The binder covers two helical stretches of its target, a bacterial HTH HARE-type domain-containing protein. One is the largely hydrophobic face of the long N-terminal helix. The other, further along the chain, mixes polar and hydrophobic side chains and has arginines nearby. The binder is a three-helix minibinder of 78 residues.

Target sequence: MENNAQKIAEQIKNLVDELATMSGGVSIKKQKTQKRESASLPKGATGALTLLTEDGFFDAPRDIATIMEKLKEIGRYYPQTSISMNLLNLTKRRIFNRLKDKDTKNWLYVLRK

Starting binder: SEEDEEEGDNPESGARRFTRFTKDLLNKMLNGSEESEEDMRMEIDMLDEVVKNMAKEGLYPKEFIRKAKRAVSLLRLL

All structures and binding outcomes here come from computation, not from measurement. Each candidate is built on the reference, the best design so far, and compared with it. Mutations always refer to the binder.

## Candidate 1: E34D+E43Q

Loop residue E34 has no stable target contact, while E43, in helix 2, lies against target K92. Set against the reference, this variant's predicted binding is equivalent. D34 stays free and Q43 still meets K92, suggesting that this contact does not need a negative charge. The starting design remains the reference.

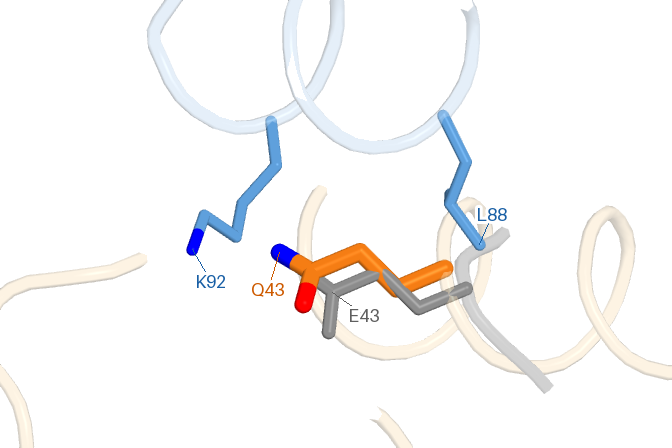
E43Q near target L88 and K92, with the old side chain gray, the new one orange and target residues blue. The close-ups each come from a single predicted structure, whose polar contacts are dashed; only those that persist from model to model count as bonds in the text.

## Candidate 2: L26V+A68H

L26, in helix 1, rests on target A9, I12 and K13, and A68, in helix 3, touches target L19. The pair confers greatly diminished predicted binding. V26 reaches only I12. H68 still meets L19, but binder R70 and A71 lose contacts with target Q11 and L15. Valine may be too short, or histidine too bulky and polar for this hydrophobic face.

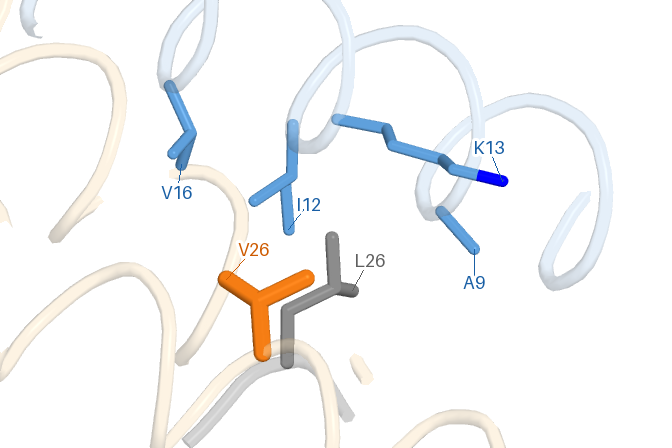
L26V beside target A9, I12, K13 and V16.

## Candidate 3: T19M+E57S

T19, in helix 1, sits on target L19 and A20, and E57, in helix 2, hydrogen-bonds to target T81. Modelled binding after these mutations is much weaker. M19 adds target V16, but S57 falls out of contact and binder A68 leaves target L19. The lost hydrogen bond or crowding by methionine could be responsible.

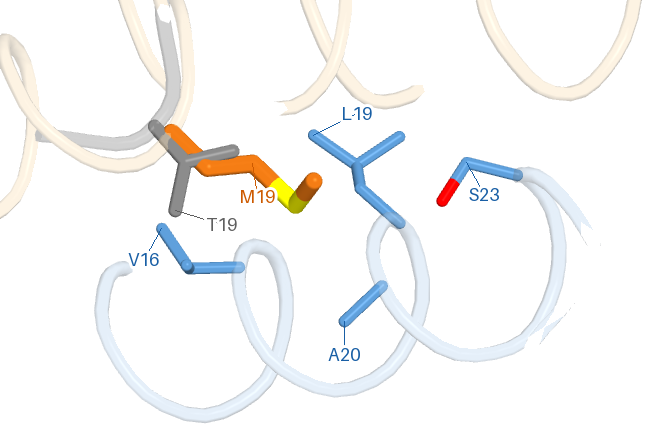
T19M among target V16, L19, A20 and S23.

## Candidate 4: A15V+L74I

A15, in helix 1, only grazes target S23, whereas L74, in helix 3, covers target I8, Q11 and I12. The prediction reads as probably no real difference. V15 now packs against S23, while I74 keeps only I12, so gains and losses may cancel.

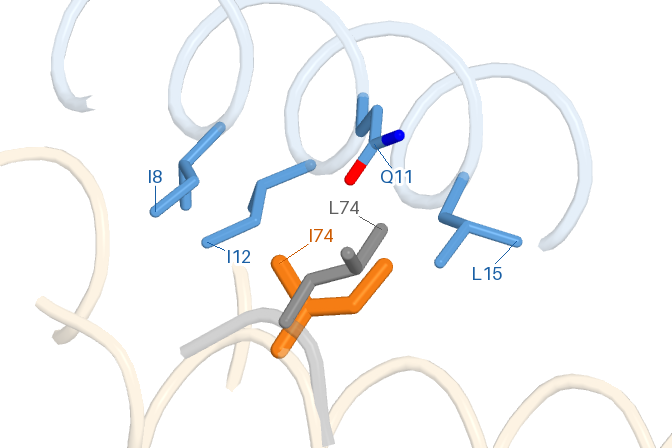
L74I beside target I8, Q11, I12 and L15.

## Candidate 5: E7N+P61M

Neither loop residue holds a steady contact with the target. The variant's computed affinity is maintained. N7 touches target G44 and M61 reaches target M22, G25 and S27, each also forming a backbone hydrogen bond. Contacts fade elsewhere, including binder R70's bond to target Q11, which may offset these additions.

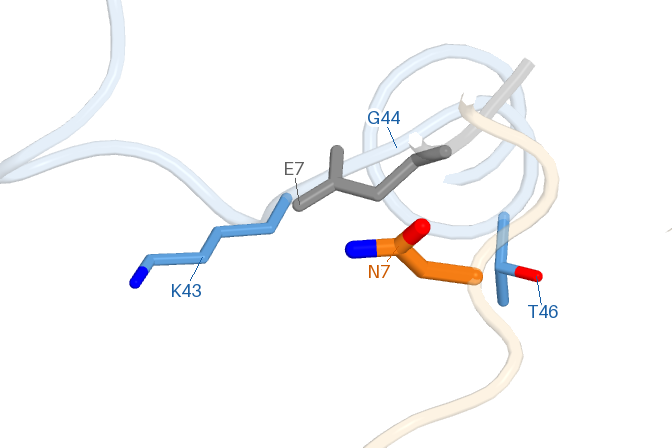
E7N near target K43, G44 and T46, with the old binder laid onto the new pose.

## Candidate 6: E6P+E43Q

E6 lies in the N-terminal loop without a lasting contact, and E43 touches target K92. Predicted binding parallels the reference. P6 makes no steady contact either, and Q43 again keeps K92, supporting the idea that this charge is dispensable.

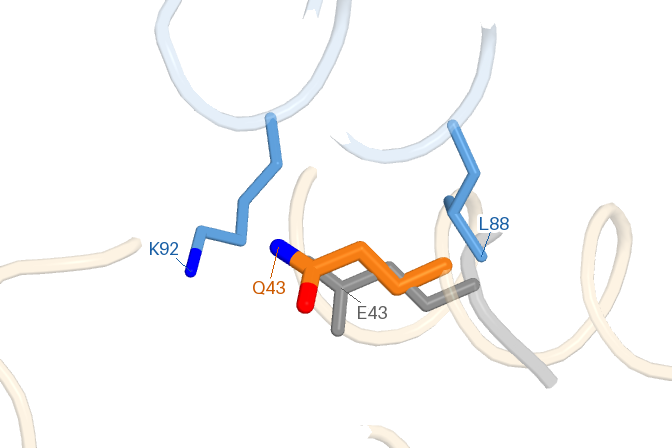
E43Q beside target L88 and K92.

## Candidate 7: G14N

G14, in helix 1, has no side chain and no stable target contact. Compared with the reference, this variant's computed binding is better. N14 packs against target T81 and hydrogen-bonds to S82, while binder F18 gains target M85. A small amide plausibly suits these hydroxyl-bearing residues, filling space that glycine leaves empty. This becomes the reference.

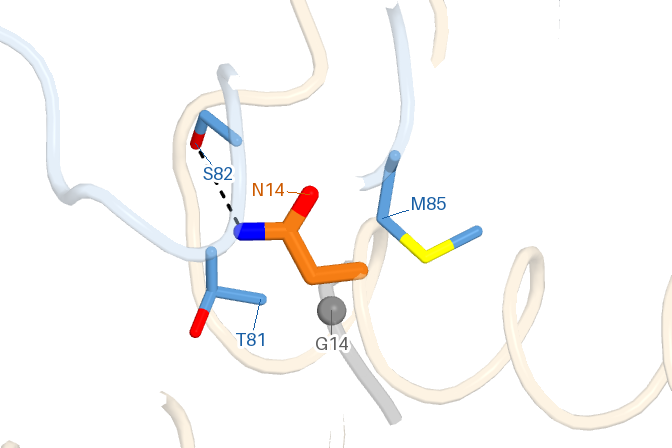
G14N near target T81, S82 and M85.

## Candidate 8: E5A+T22I

Loop residue E5 is out of steady contact, and T22, in helix 1, touches target V16. Together the mutations confer improved predicted binding. Binder A5 remains free, and I22 meets the same valine. Replacing a hydroxyl with hydrocarbon should suit that hydrophobic partner, though a contribution from E5A cannot be excluded. Both are carried forward.

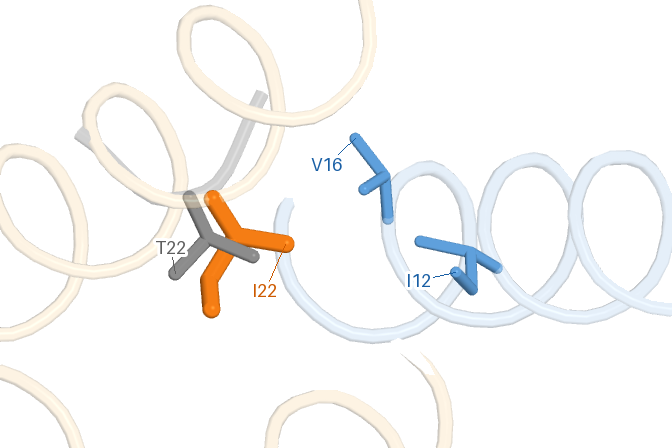
T22I beside target I12 and V16.

## Candidate 9: E12P+L74M

E12, in helix 1, touches target I28, and L74 covers target I8, Q11 and I12. Modelled binding afterwards is about the same. P12 meets target V26 instead, and M74 keeps leucine's partners, as might be expected of a flexible, similarly sized hydrophobic residue. Neither is kept.

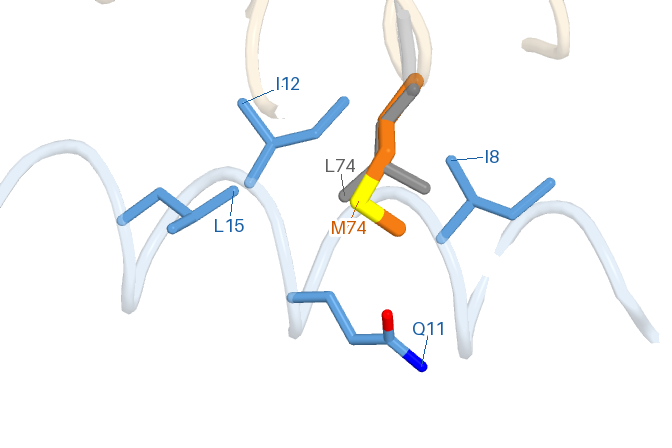
L74M beside target I8, Q11, I12 and L15.

## Candidate 10: F21R

F21, in helix 1, lies across target M85, L88 and N89. The model suggests no real difference in affinity. R21 gives up M85, keeps L88 and hydrogen-bonds to N89, while binder E35 and E43 form salt bridges with target K92. Polar gains seem to make up for lost packing, and the reference keeps phenylalanine.

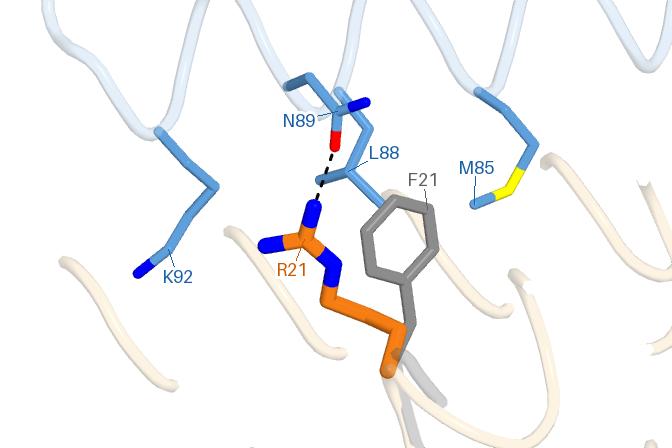
F21R among target M85, L88, N89 and K92.

## Candidate 11: R17W+V50I

R17, in helix 1, touches target M85, and V50, in helix 2, touches target S84 and M85. The variant's predicted affinity increases. W17 spreads over target M85, N86 and N89, and I50 extends to L88. Broader hydrophobic cover around M85 is a likely reason, although the two contributions cannot be separated. This is the new reference.

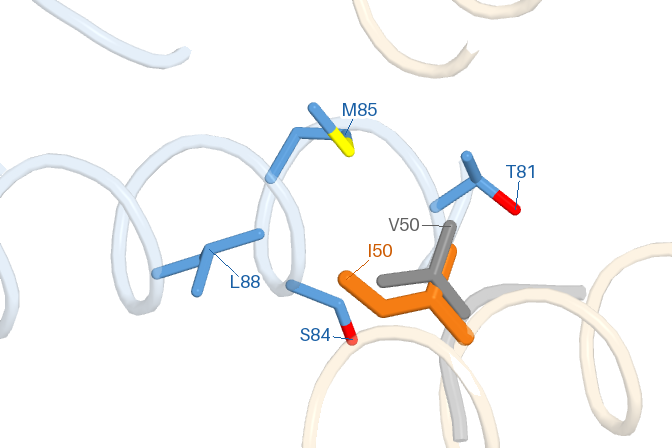
V50I near target T81, S84, M85 and L88.

## Candidate 12: E7K+E35R

Both are loop positions: E7 has no steady partner, and E35 brushes target K92. Computed binding is on a par with the reference. K7 only skims target T46. R35 hydrogen-bonds to the backbone of K92 but brings positive charge near target R94, perhaps cancelling the benefit. The reference stands.

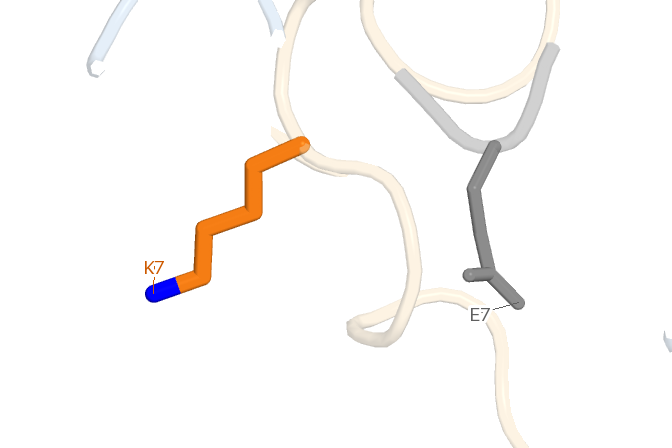
E7K, with the old binder laid onto the new pose and no target residue close enough to draw.

## Candidate 13: E6I

In the current reference, loop residue E6 touches target Q31. This variant's predicted binding is judged equivalent. I6 has no stable contact, and binder D9 loses its hydrogen bond to target S82, so neither interaction appears essential.

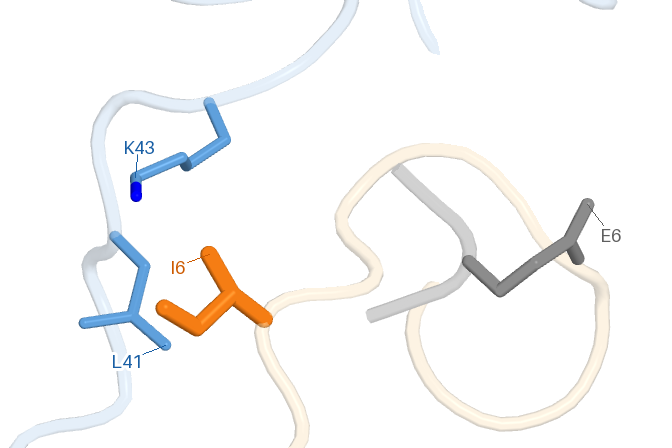
E6I near target L41 and K43, with the old binder laid onto the new pose.

## Candidate 14: D9N+E49R

Loop residue D9 nestles against target G44, A45, Y78 and S82, hydrogen-bonding to S82 and the A45 backbone. E49, in helix 2, forms a salt bridge with target R98. The pair confers sharply diminished modelled binding. N9 bonds to the backbone of target K43, A45 and T46. R49 loses the bridge, and the one between binder D39 and target R94 also goes. Reversing a charge beside target arginines is a plausible cause, but D9N may share the blame.

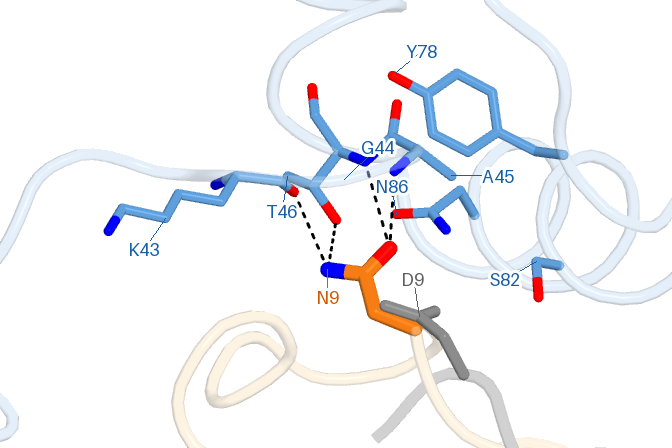
D9N near target K43, G44, A45, T46, Y78 and S82.

## Candidate 15: E12A+L47I

E12 touches target I28, and L47, in helix 2, touches target L88. Predicted binding after the pair is essentially the same. A12 only grazes target S23 and S27, while I47 keeps L88. Position 12 seems peripheral, and either isomer appears to serve at 47.

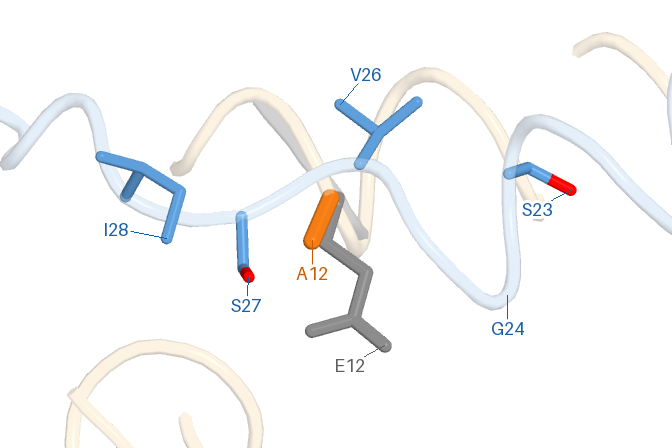
E12A near target S23, G24, V26, S27 and I28.

## Candidate 16: M46L

M46, in helix 2, reaches among target L87, L88, T91, R98 and Y109. The computed result is probably a loss in affinity. L46 touches only target L88 and W107, the pose shifts, and binder D39 loses its salt bridge to target R94. Methionine's long, unbranched chain likely fits where branched leucine cannot, so M46 stays.

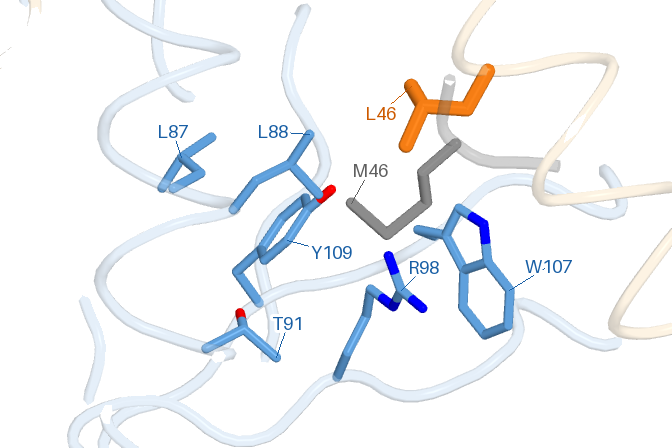
M46L among target L87, L88, T91, R98, W107 and Y109.

## Candidate 17: I22A

I22 rests on target V16. The variant's predicted affinity decreases. A22 scarcely reaches the valine, and this single mutation supports the inference that hydrophobic bulk matters here. The reference keeps isoleucine.

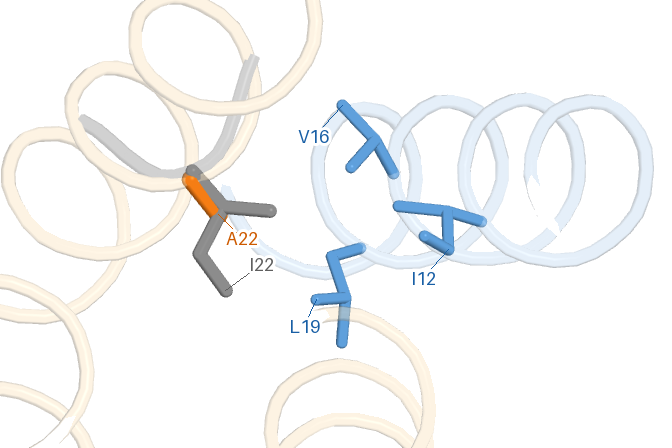
I22A near target I12, V16 and L19.

## Candidate 18: D39M+L74F

D39, in helix 2, forms a salt bridge with target R94, and L74 covers target I8, Q11 and I12. Modelled binding matches the reference. M39 lies against R94 without the charge pairing, and F74 adds target L15. Either the bridge matters little or the extra packing compensates. Neither mutation is adopted.

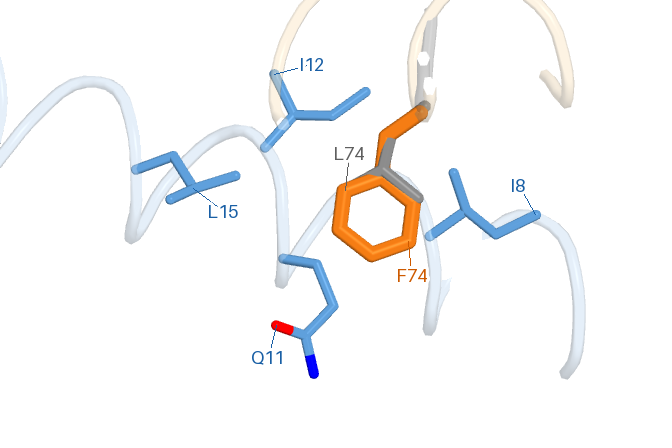
L74F beside target I8, Q11, I12 and L15.

## Candidate 19: K23S+L26F

In helix 1, K23 touches target V16, and L26 covers target A9, I12 and K13. Predicted binding is comparable to the reference. S23 on the binder nearly lets go of V16, while F26 retains all of leucine's partners. Position 26 apparently accommodates a larger hydrophobic residue.

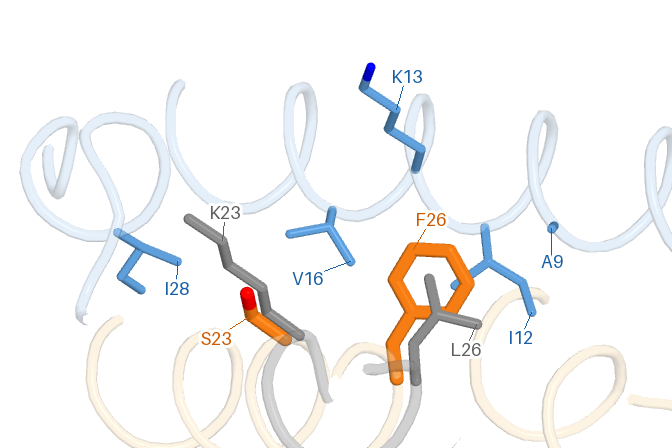
L26F and K23S near target A9, I12, K13, V16 and I28.

## What the predictions favor

The best design is candidate 11, carrying E5A+G14N+R17W+T22I+V50I. Its interface is confidently modelled, and its predicted binding is far better than the start's.

Final binder: SEEDAEEGDNPESNARWFTRFIKDLLNKMLNGSEESEEDMRMEIDMLDEIVKNMAKEGLYPKEFIRKAKRAVSLLRLL

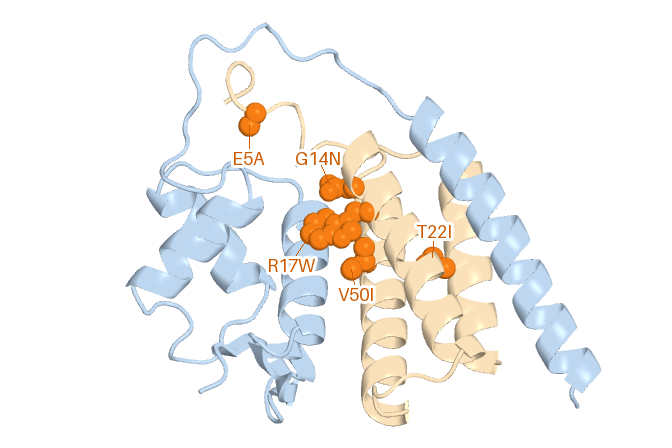
The final complex, with the target pale blue, the binder pale orange and side chains that differ from the start as orange spheres.

Along the target's N-terminal helix, the predictions favor hydrophobic side chains of adequate size: isoleucine at binder 22 against target V16, and leucine or phenylalanine at 26 over target I12. Binder F64, A68, A71, L74 and L75 complete this face, and position 74 tolerates several hydrophobic shapes.

On the other helical stretch, they favor asparagine at binder 14 for target T81 and S82, tryptophan at 17 together with isoleucine at 50 around target M85, and methionine at 46 between target L88 and Y109. Binder E49 and E57 are worth keeping for target R98 and T81, though neither is tested alone.

The changes to avoid are alanine at 22, leucine at 46, and the pairs L26V+A68H, T19M+E57S and D9N+E49R. Added loop contacts bring no clear predicted gain, so the models point to the fit of the helical faces as the place to work.